Fitting a nanobody to a DUF2147 protein

How does a binder grip a surface made largely of loops rich in glycine and alanine? This site, on a DUF2147 domain-containing protein from Alphaproteobacteria, offers backbone and small side chains, with a few aromatic rings, a threonine and an arginine among them. Our binder is a 115-residue nanobody. Every structure and binding outcome here is a computed prediction, and none has been measured.

Target sequence: MASILPLILAMAAADTAGQAHAGLTPFGRWQTPDRGGIVELYACGAALCGKIVGGANPVERDTKNKNPDLRNRLLMGLVFMTGFRGGPRAWSGGKIYRPADGGTYSGTIRLVGENRLTLTGCIVWPLCRTQNWQRIIPPRQ

Starting nanobody: QVQLVESGGGLVQAGGSLRLSCAASGFISSARALYWYRQAPGKEREWVAAIIFSDDSTEYADSVKGRFTISRDNAKNTVYLQMNSLKPEDTAVYYCYVYAGRHYWGQGTQVTVSA

The two are predicted to dock like this:
């Protein structure tokens, strides 16, 4: 009796989540593991780009940039992801600038479920690192 | 709220043409681009073309370059996908998509290209 009821509820929830997965892209706002950062993924031409829109230190500057002329720029508002193409769920061919080390990486994004994505950045394939990001769900309209 | 409706799909012989429409209702002023995607049976949905609203520039997947053209009619709030030189490989359900704070998909329109 109880196992039948929970199974029915789980199946309904899974069906809804499955439909939501098919209907979503990575566009929107995401919480990242780095420094409590918040990133907005948005359309830039036909590509997907990412910019920093929040973090623990809103006046932090790009002090590790390899170009000394850029070290005084704010991280807030920085477009650090460019050129991701494809979709709706998987986007590839992107570039990622990482302020923490001043490095530039090849990037891919994959939406996992409705509210998670993986961001994979590579120096040179297969030298890659993957982060998991969590979607920031907007309030109901 | 935004609602997208595709139309213009159908059955066509290889080498033929179809023009798809994506009619938008509601306000899409915050959207930056409209994308066409397609999904063949047993395959994942794949990108086809995009139009960028700021300057009407267009981009295409390699598999459709030179055969497909995306355009829009601002007066009717409609985006078109002209598909020429159609191949059986183009058989799919075609979807238009917009992100404007939320994800908006049309219901899709079936295109079937017979050999």
């Amino acid at each position: 009796m109880a196992s039948i009821l929970p199974l029915i509820l789980a199946m309904a929830a899974a069906d809804t989540a499955g439909q939501a997965h098919a209907g979503l892209t990575p566009f929107g706002r995401w919480q990242t593991p780095d420094r409590g950062g918040i990133v907005e993924l948005y359309a830039c031409g036909a590509a997907l780009c990412g910019k920093i829109v929040g973090g623990a230190n809103p006046v932090e500057r790009d002090t590790k940039n390899k170009n000394p002329d850029l070290r005084n720029r704010l991280l807030m508002g920085l477009v650090f992801m460019t050129g991701f193409r494809g979709g709706p769920r998987a986007w590839s061919g992107g570039k990622i600038y990482r302020p923490a080390d001043g490095g530039t990486y090849s990037g891919t994004i994959r939406l996992v479920g409705e509210n998670r994505l993986t961001l994979t950045g590579c120096i040179v394939w297969p030298l890659c690192r993957t982060q998991n990001w969590q979607r920031i769900i907007p309030p109901r309209q | 709220q935004v609602q997208l409706v595709e139309s213009g799909g159908g059955l066509v012989q290889a080498g033929g043409s179809l023009r798809l429409s994506c009619a938008a209702s509601g306000f899409i002023s915050s959207a930056r681009a409209l994308y066409w995607y397609r999904q063949a049976p047993g395959k994942e949905r794949e990108w086809v073309a995009a139009i960028i609203f700021s300057d009407d520039s267009t981009e295409y997947a390699d598999s459709v370059k030179g055969r497909f053209t995306i355009s829009r009619d601002n007066a009717k709030n409609t985006v078109y996908l002209q598909m020429n030189s159609l191949k059986p490989e183009d058989t799919a359900v075609y979807y238009c998509y917009v992100y404007a704070g939320r994800h908006y998909w049309g219901q899709g329109t079936q295109v079937t290209v017979s050999a």

Residues are numbered sequentially along each chain, without an antibody numbering scheme. Each step makes one or more substitutions in the working design, the best so far, and is judged against it.

Problem 1. Binder His103, in the CDR3 loop, lies against target Leu24, Thr25 and Phe27 and hydrogen-bonds to Thr25. Is histidine 103 to serine a gain, a loss or neutral for predicted binding?

Solution. A gain, and Ser103 joins the working design. Serine keeps the hydrogen bond but gives up the packing. Elsewhere, binder Glu44 gains a salt bridge to target Arg110, and binder Tyr99 leaves target Gly28. A small polar side chain may simply fit more easily here.

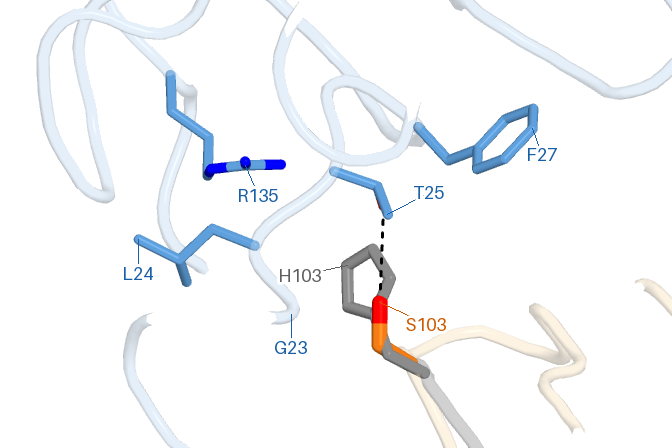
Histidine 103 to serine, with the old side chain gray, the new one orange, and target residues including Leu24, Thr25 and Phe27 blue. These views use one predicted model apiece and draw its polar contacts as dashes; a bond that most other predictions lack is treated as absent in the text.

Problem 2. Binder Tyr99, also in CDR3, rests on target Phe27. Would you keep or drop tyrosine 99 to lysine?

Solution. Drop it; predicted binding suffers badly. The variant cannot be placed reliably on the target, so there are no new contacts to read. A flexible, charged chain is probably a poor replacement for one ring lying against another.

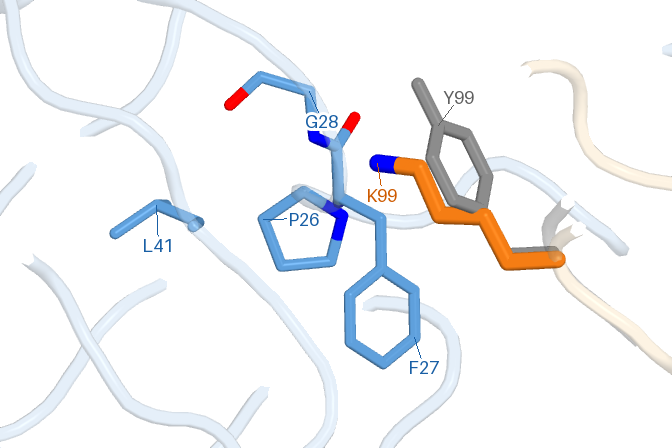
Tyrosine 99 to lysine, overlaid on the earlier pose near target Pro26, Phe27 and Gly28.

Problem 3. In the binder's CDR1, Ser30 has no lasting target contact, Arg32 lies on target Tyr42 and Ala43 and hydrogen-bonds to the Ala43 backbone, and Tyr35 meets target Phe27 and Ala46. With serine 30 to asparagine, arginine 32 to glycine and tyrosine 35 to phenylalanine, would the binder hold on more firmly?

Solution. No, it is predicted to hold far less firmly, and no dependable arrangement of the complex emerges. With three substitutions made together, the blame cannot be assigned to any one.

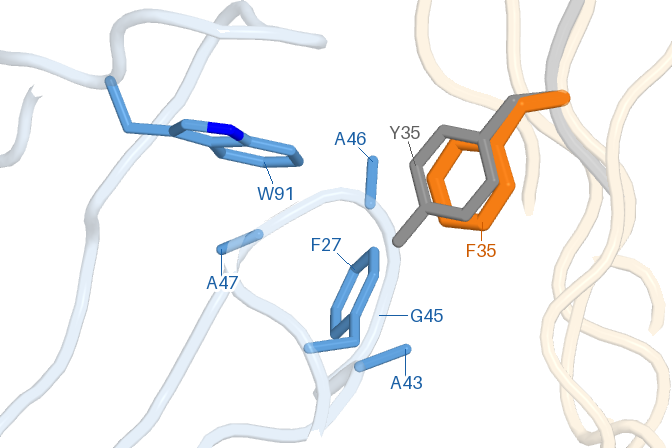
Tyrosine 35 to phenylalanine, overlaid on the earlier pose near target Phe27, Ala46 and Trp91.

Problem 4. Binder Tyr99 still sits against target Phe27. If we change tyrosine 99 to arginine, does binding go down?

Solution. Yes, predicted binding drops steeply, and the binder's position becomes uncertain. Arginine can stack on aromatic rings, but that apparently does not make up for losing tyrosine here.

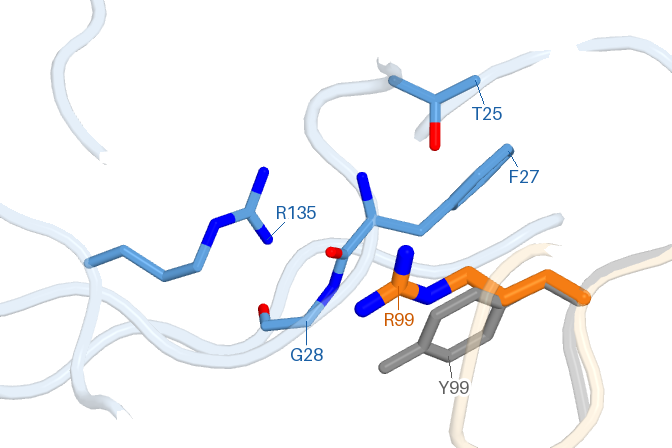
Tyrosine 99 to arginine, overlaid on the earlier pose near target Thr25, Phe27 and Arg135.

Problem 5. Binder Tyr35, Tyr97 and Tyr99 all touch target Phe27. Tyr35 also meets target Ala46, while Tyr97 presses against target Thr25 and hydrogen-bonds to it. Does combining tyrosine 35 to histidine, tyrosine 97 to arginine and tyrosine 99 to proline hurt binding?

Solution. Yes, it severely hurts predicted binding, leaving no trustworthy model of the complex. Dismantling the aromatic cluster around Phe27 is a likely cause, though each substitution's share is unknown.

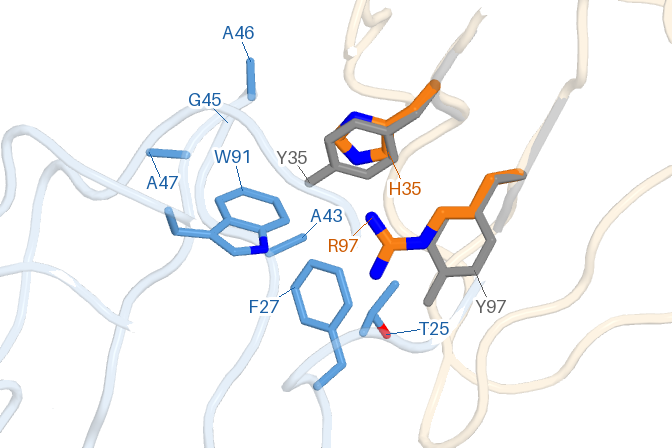
Tyrosine 35 to histidine and tyrosine 97 to arginine, overlaid on the earlier pose near target Thr25, Phe27 and Ala46.

Problem 6. Take binder Tyr97 alone, the CDR3 residue that spans target Thr25 and Phe27. Is tyrosine 97 to valine a gain, a loss or neutral?

Solution. A large predicted loss, with no reliable placement of the binder. Valine has no hydroxyl to offer Thr25 and is probably too short to replace the ring's packing.

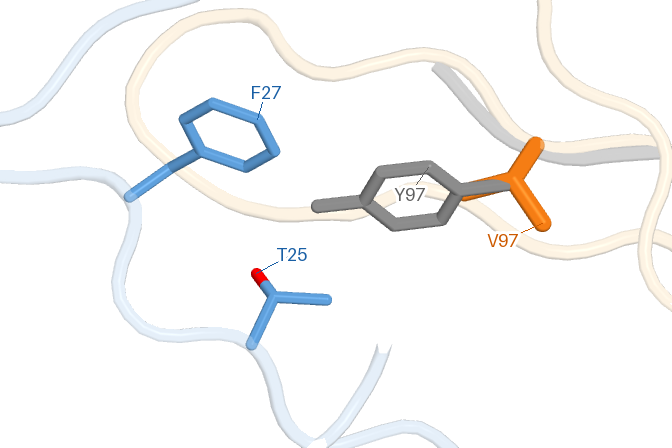
Tyrosine 97 to valine, overlaid on the earlier pose beside target Thr25 and Phe27.

Problem 7. Binder Ile52, in CDR2, leans on target Gly45, while its neighbour Phe53 and CDR1's Ile28 make no consistent target contact. Would you keep or drop the combination of isoleucine 28 to threonine, isoleucine 52 to glycine and phenylalanine 53 to tryptophan?

Solution. Keep it; predicted binding improves, and all three enter the working design. Gly52 only grazes target Gly45 and Ala46, and Thr28 and Trp53 find no regular partner. Binder Tyr35 trades target Ala46 for Trp91, while binder Trp47 gains packing against target Arg85 and a backbone-to-backbone hydrogen bond with target Gly87. Binder Arg32 loses its hydrogen bond, and Glu44 its salt bridge. The binder seems to settle differently, but this step cannot say which substitution is responsible.

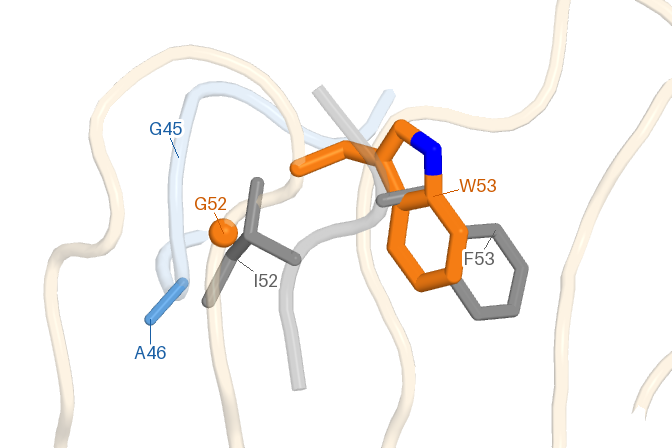
Isoleucine 52 to glycine and phenylalanine 53 to tryptophan, with target Gly45 and Ala46.

Problem 8. Binder Thr58, in CDR2, just brushes target Ala46. With threonine 58 to lysine, would the binder hold on more firmly?

Solution. No, the modelled hold is about as firm as before, so Thr58 stays. Lysine also only brushes Ala46, suggesting that this side chain contributes little.

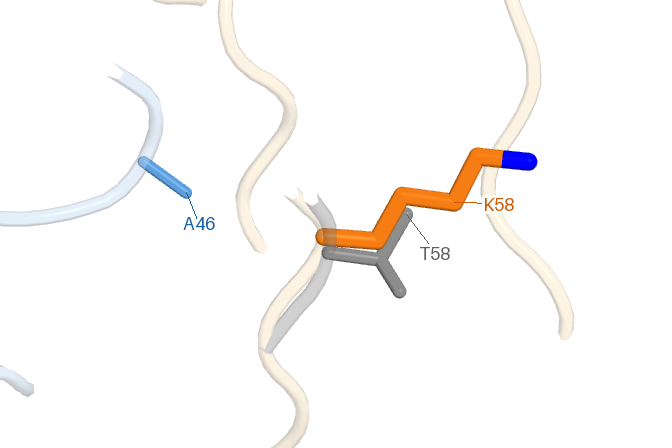
Threonine 58 to lysine, beside target Ala46.

Problem 9. Binder Gly52 makes only glancing contact with target Gly45 and Ala46. If we change glycine 52 to isoleucine, does binding go down?

Solution. Yes, predicted binding falls sharply. Isoleucine again leans on Gly45, binder Arg32 recovers its hydrogen bond, Tyr35 returns from target Trp91 to Ala46, and binder Trp47 loses its new contacts. This isolates Gly52 as important to the working design. Bulk here probably keeps the binder from seating against target Arg85, Gly87 and Trp91.

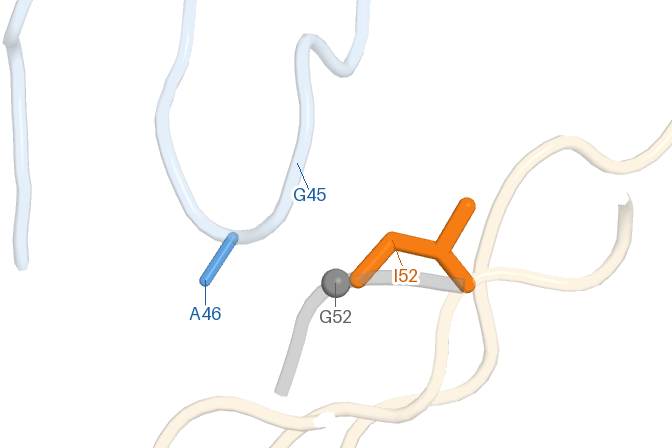
Glycine 52 to isoleucine, beside target Gly45 and Ala46.

Problem 10. In the working design, binder Ser103 now only skims target Thr25. Does serine 103 to glutamate hurt binding?

Solution. Yes, it hurts predicted binding. Glutamate lies against target Gly23 and Thr25 and hydrogen-bonds to Thr25 and to the backbone of Leu24 and Thr25. However, binder Trp105 exchanges its packing and hydrogen bond at Gly23 for contact with Leu24. That disturbance, or the cost of stripping water from a charge, may outweigh the added bonds.

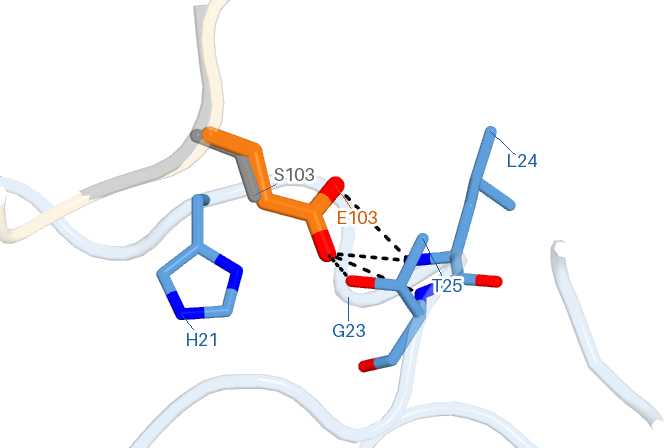
Serine 103 to glutamate, with target Gly23, Leu24 and Thr25.

Problem 11. Start again from binder Ser103 and its faint contact with target Thr25. Is serine 103 to tyrosine a gain, a loss or neutral?

Solution. A large predicted loss. Tyrosine meets target Leu24 and hydrogen-bonds to target Arg135 and the Thr25 backbone, so the contacts do not explain the result. Serine's advantage over histidine, glutamate and tyrosine suggests a preference for small size.

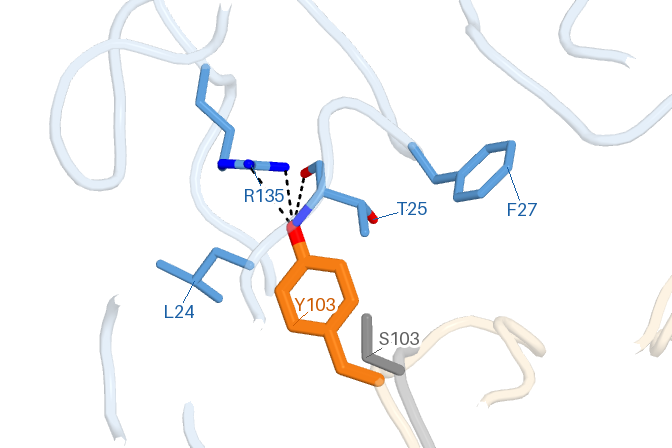
Serine 103 to tyrosine, with target Leu24, Thr25 and Arg135.

Problem 12. Binder Tyr35 now nestles against target Phe27 and Trp91. Would you keep or drop tyrosine 35 to phenylalanine on its own?

Solution. Keep it; computed binding improves, and Phe35 joins the working design. The ring retains both partners and adds target Ala43. Removing the hydroxyl probably suits these nonpolar surroundings. The same substitution appears in step 3, on an earlier design, so a failed combination need not condemn each of its members.

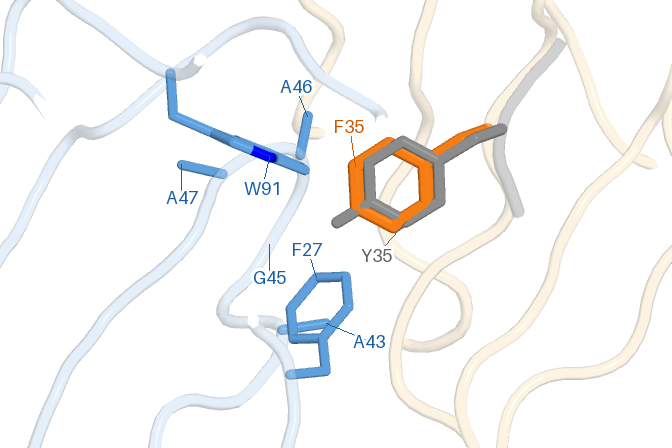
Tyrosine 35 to phenylalanine, among target Phe27, Ala43 and Trp91.

Problem 13. Binder Phe35 touches target Phe27, Ala43 and Trp91, binder Thr58 grazes target Ala46, and binder Tyr99 rests on Phe27. With phenylalanine 35 to serine, threonine 58 to tryptophan and tyrosine 99 to alanine, would the binder hold on more firmly?

Solution. No, far less firmly in the prediction, which yields no convincing bound arrangement. Removing two rings from around Phe27 is a plausible cause, although Trp58 may contribute.

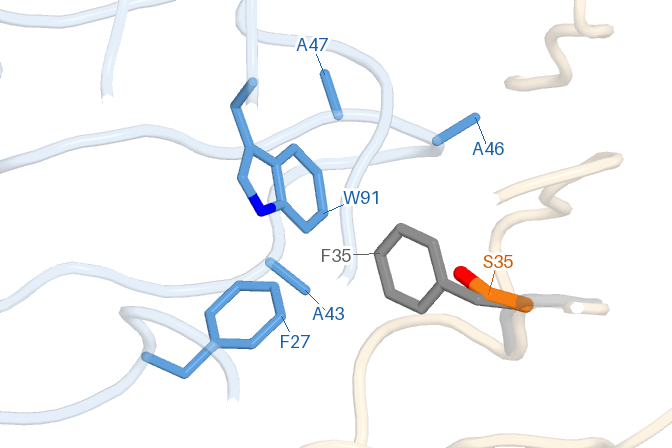
Phenylalanine 35 to serine, overlaid on the earlier pose near target Phe27, Ala43 and Trp91.

Problem 14. Binder Arg32 lies along target Tyr42 and Ala43. If we change arginine 32 to tyrosine, does binding go down?

Solution. No, predicted binding holds about steady, and Arg32 stays. Tyrosine makes no persistent target contact, which suggests that arginine's packing is worth little.

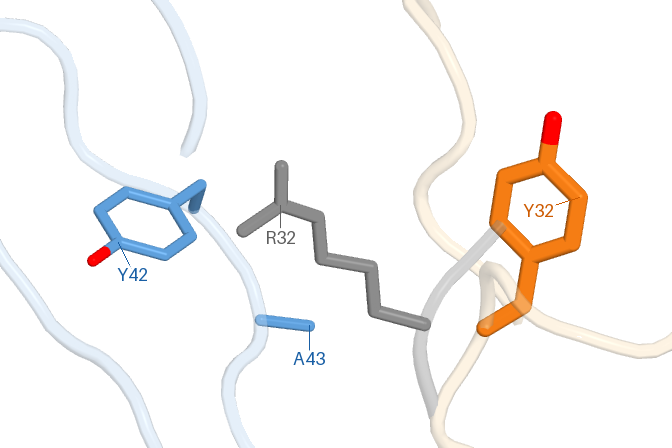
Arginine 32 to tyrosine, with target Tyr42 and Ala43.

Problem 15. Binder Glu59, in CDR2, touches target Ala46 and Arg85 and forms a salt bridge with the arginine. Does glutamate 59 to tryptophan hurt binding?

Solution. Yes, it greatly hurts predicted binding. Tryptophan lies on target Gly45 and Ala46, and the salt bridge disappears. Binder Phe35 leaves target Phe27 and Trp91 for Ala46, and binder Trp47 loses Arg85, although binder Ser103 regains its hydrogen bond to target Thr25. Lost charge pairing and added bulk may both unseat the interface.

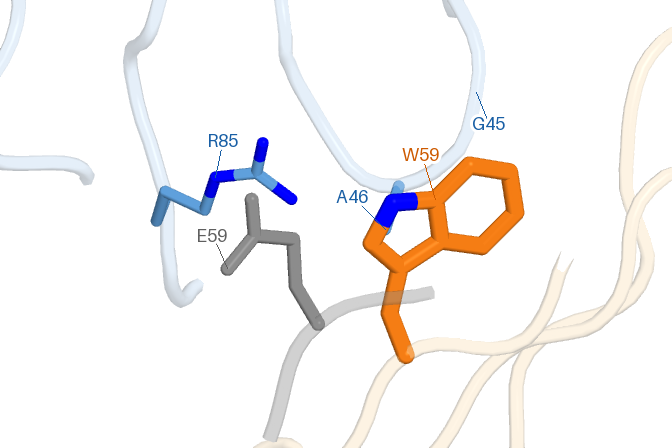
Glutamate 59 to tryptophan, with target Gly45, Ala46 and Arg85.

Problem 16. Binder Ala50 meets target Ala46, while binder Tyr97 and Tyr99 share target Phe27, with Tyr97 also bonded to target Thr25. Taken together, are alanine 50 to isoleucine, tyrosine 97 to leucine and tyrosine 99 to leucine a gain, a loss or neutral?

Solution. A large predicted loss, with the binder's placement unresolved. Leucine may be a poor stand-in for a flat ring, or Ile50 may crowd Ala46; this step cannot separate those explanations.

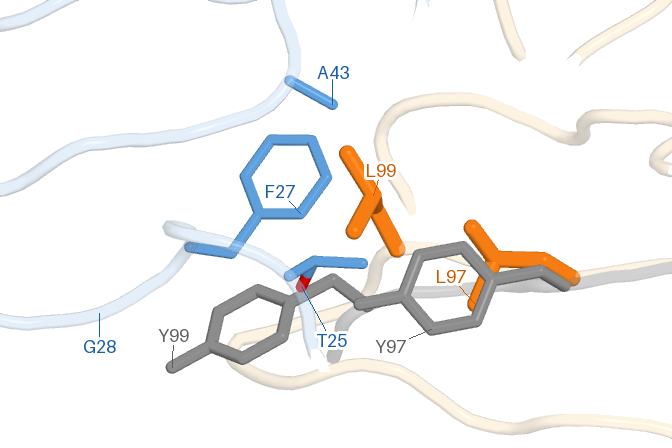
Tyrosines 97 and 99 to leucine, overlaid on the earlier pose near target Thr25 and Phe27.

Problem 17. Binder Tyr99 remains against target Phe27. Would you keep or drop tyrosine 99 to valine?

Solution. Drop it; modelled binding suffers heavily. Valine has no sustained target contact, and binder Phe35 loses target Ala43. Being nonpolar is apparently not enough without the reach and broad face of a ring.

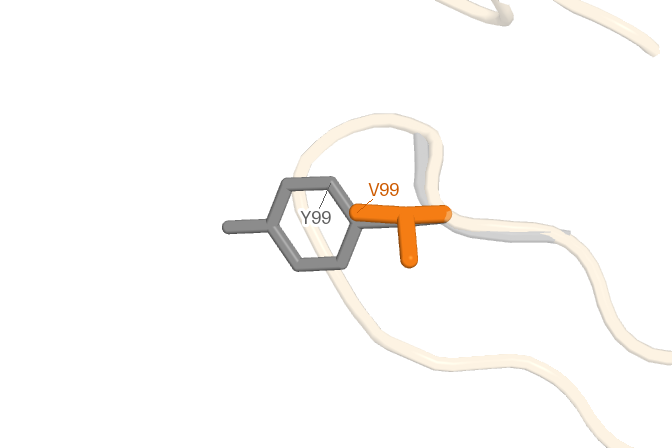
Tyrosine 99 to valine, with the earlier binder overlaid on the new pose and no target residue near enough to draw.

The best design overall comes from step 12 and is predicted to bind far better than the starting nanobody. It carries Thr28, Phe35, Gly52, Trp53 and Ser103.

Final sequence: QVQLVESGGGLVQAGGSLRLSCAASGFTSSARALFWYRQAPGKEREWVAAIGWSDDSTEYADSVKGRFTISRDNAKNTVYLQMNSLKPEDTAVYYCYVYAGRSYWGQGTQVTVSA

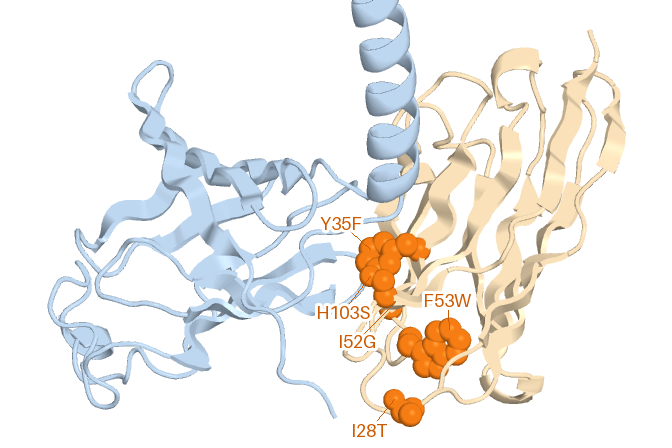
The whole final complex, with the target pale blue, the binder pale orange and the side chains that differ from the start as orange spheres.

The predictions favor an aromatic cluster around target Phe27. Binder position 35 does better with phenylalanine than with tyrosine, reaching target Ala43 as well as Trp91. Binder positions 97 and 99 favor tyrosine, with Tyr97 also hydrogen-bonding to target Thr25. In CDR2, the preference is for glycine at 52 and for glutamate at 59, opposite target Arg85. At binder position 103, small, polar serine does best of the residues tried.

The binder's framework completes the modelled interface: Tyr37, Arg45 and Trp47 meet the target loop from Arg85 to Pro88, and Trp105 spans target Gly23 and Pro88. No step tests these positions, or separates the effects of binder Thr28 and Trp53. Binder positions 32 and 58 each tolerate the one substitution tried there alone.

The predictions argue against replacing the central rings with charged or short side chains, adding bulk at 52 or 103, and trading the salt bridge at 59 for a large ring. They favor a binder that keeps its central contacts seated, even when a larger side chain would offer more contacts of its own.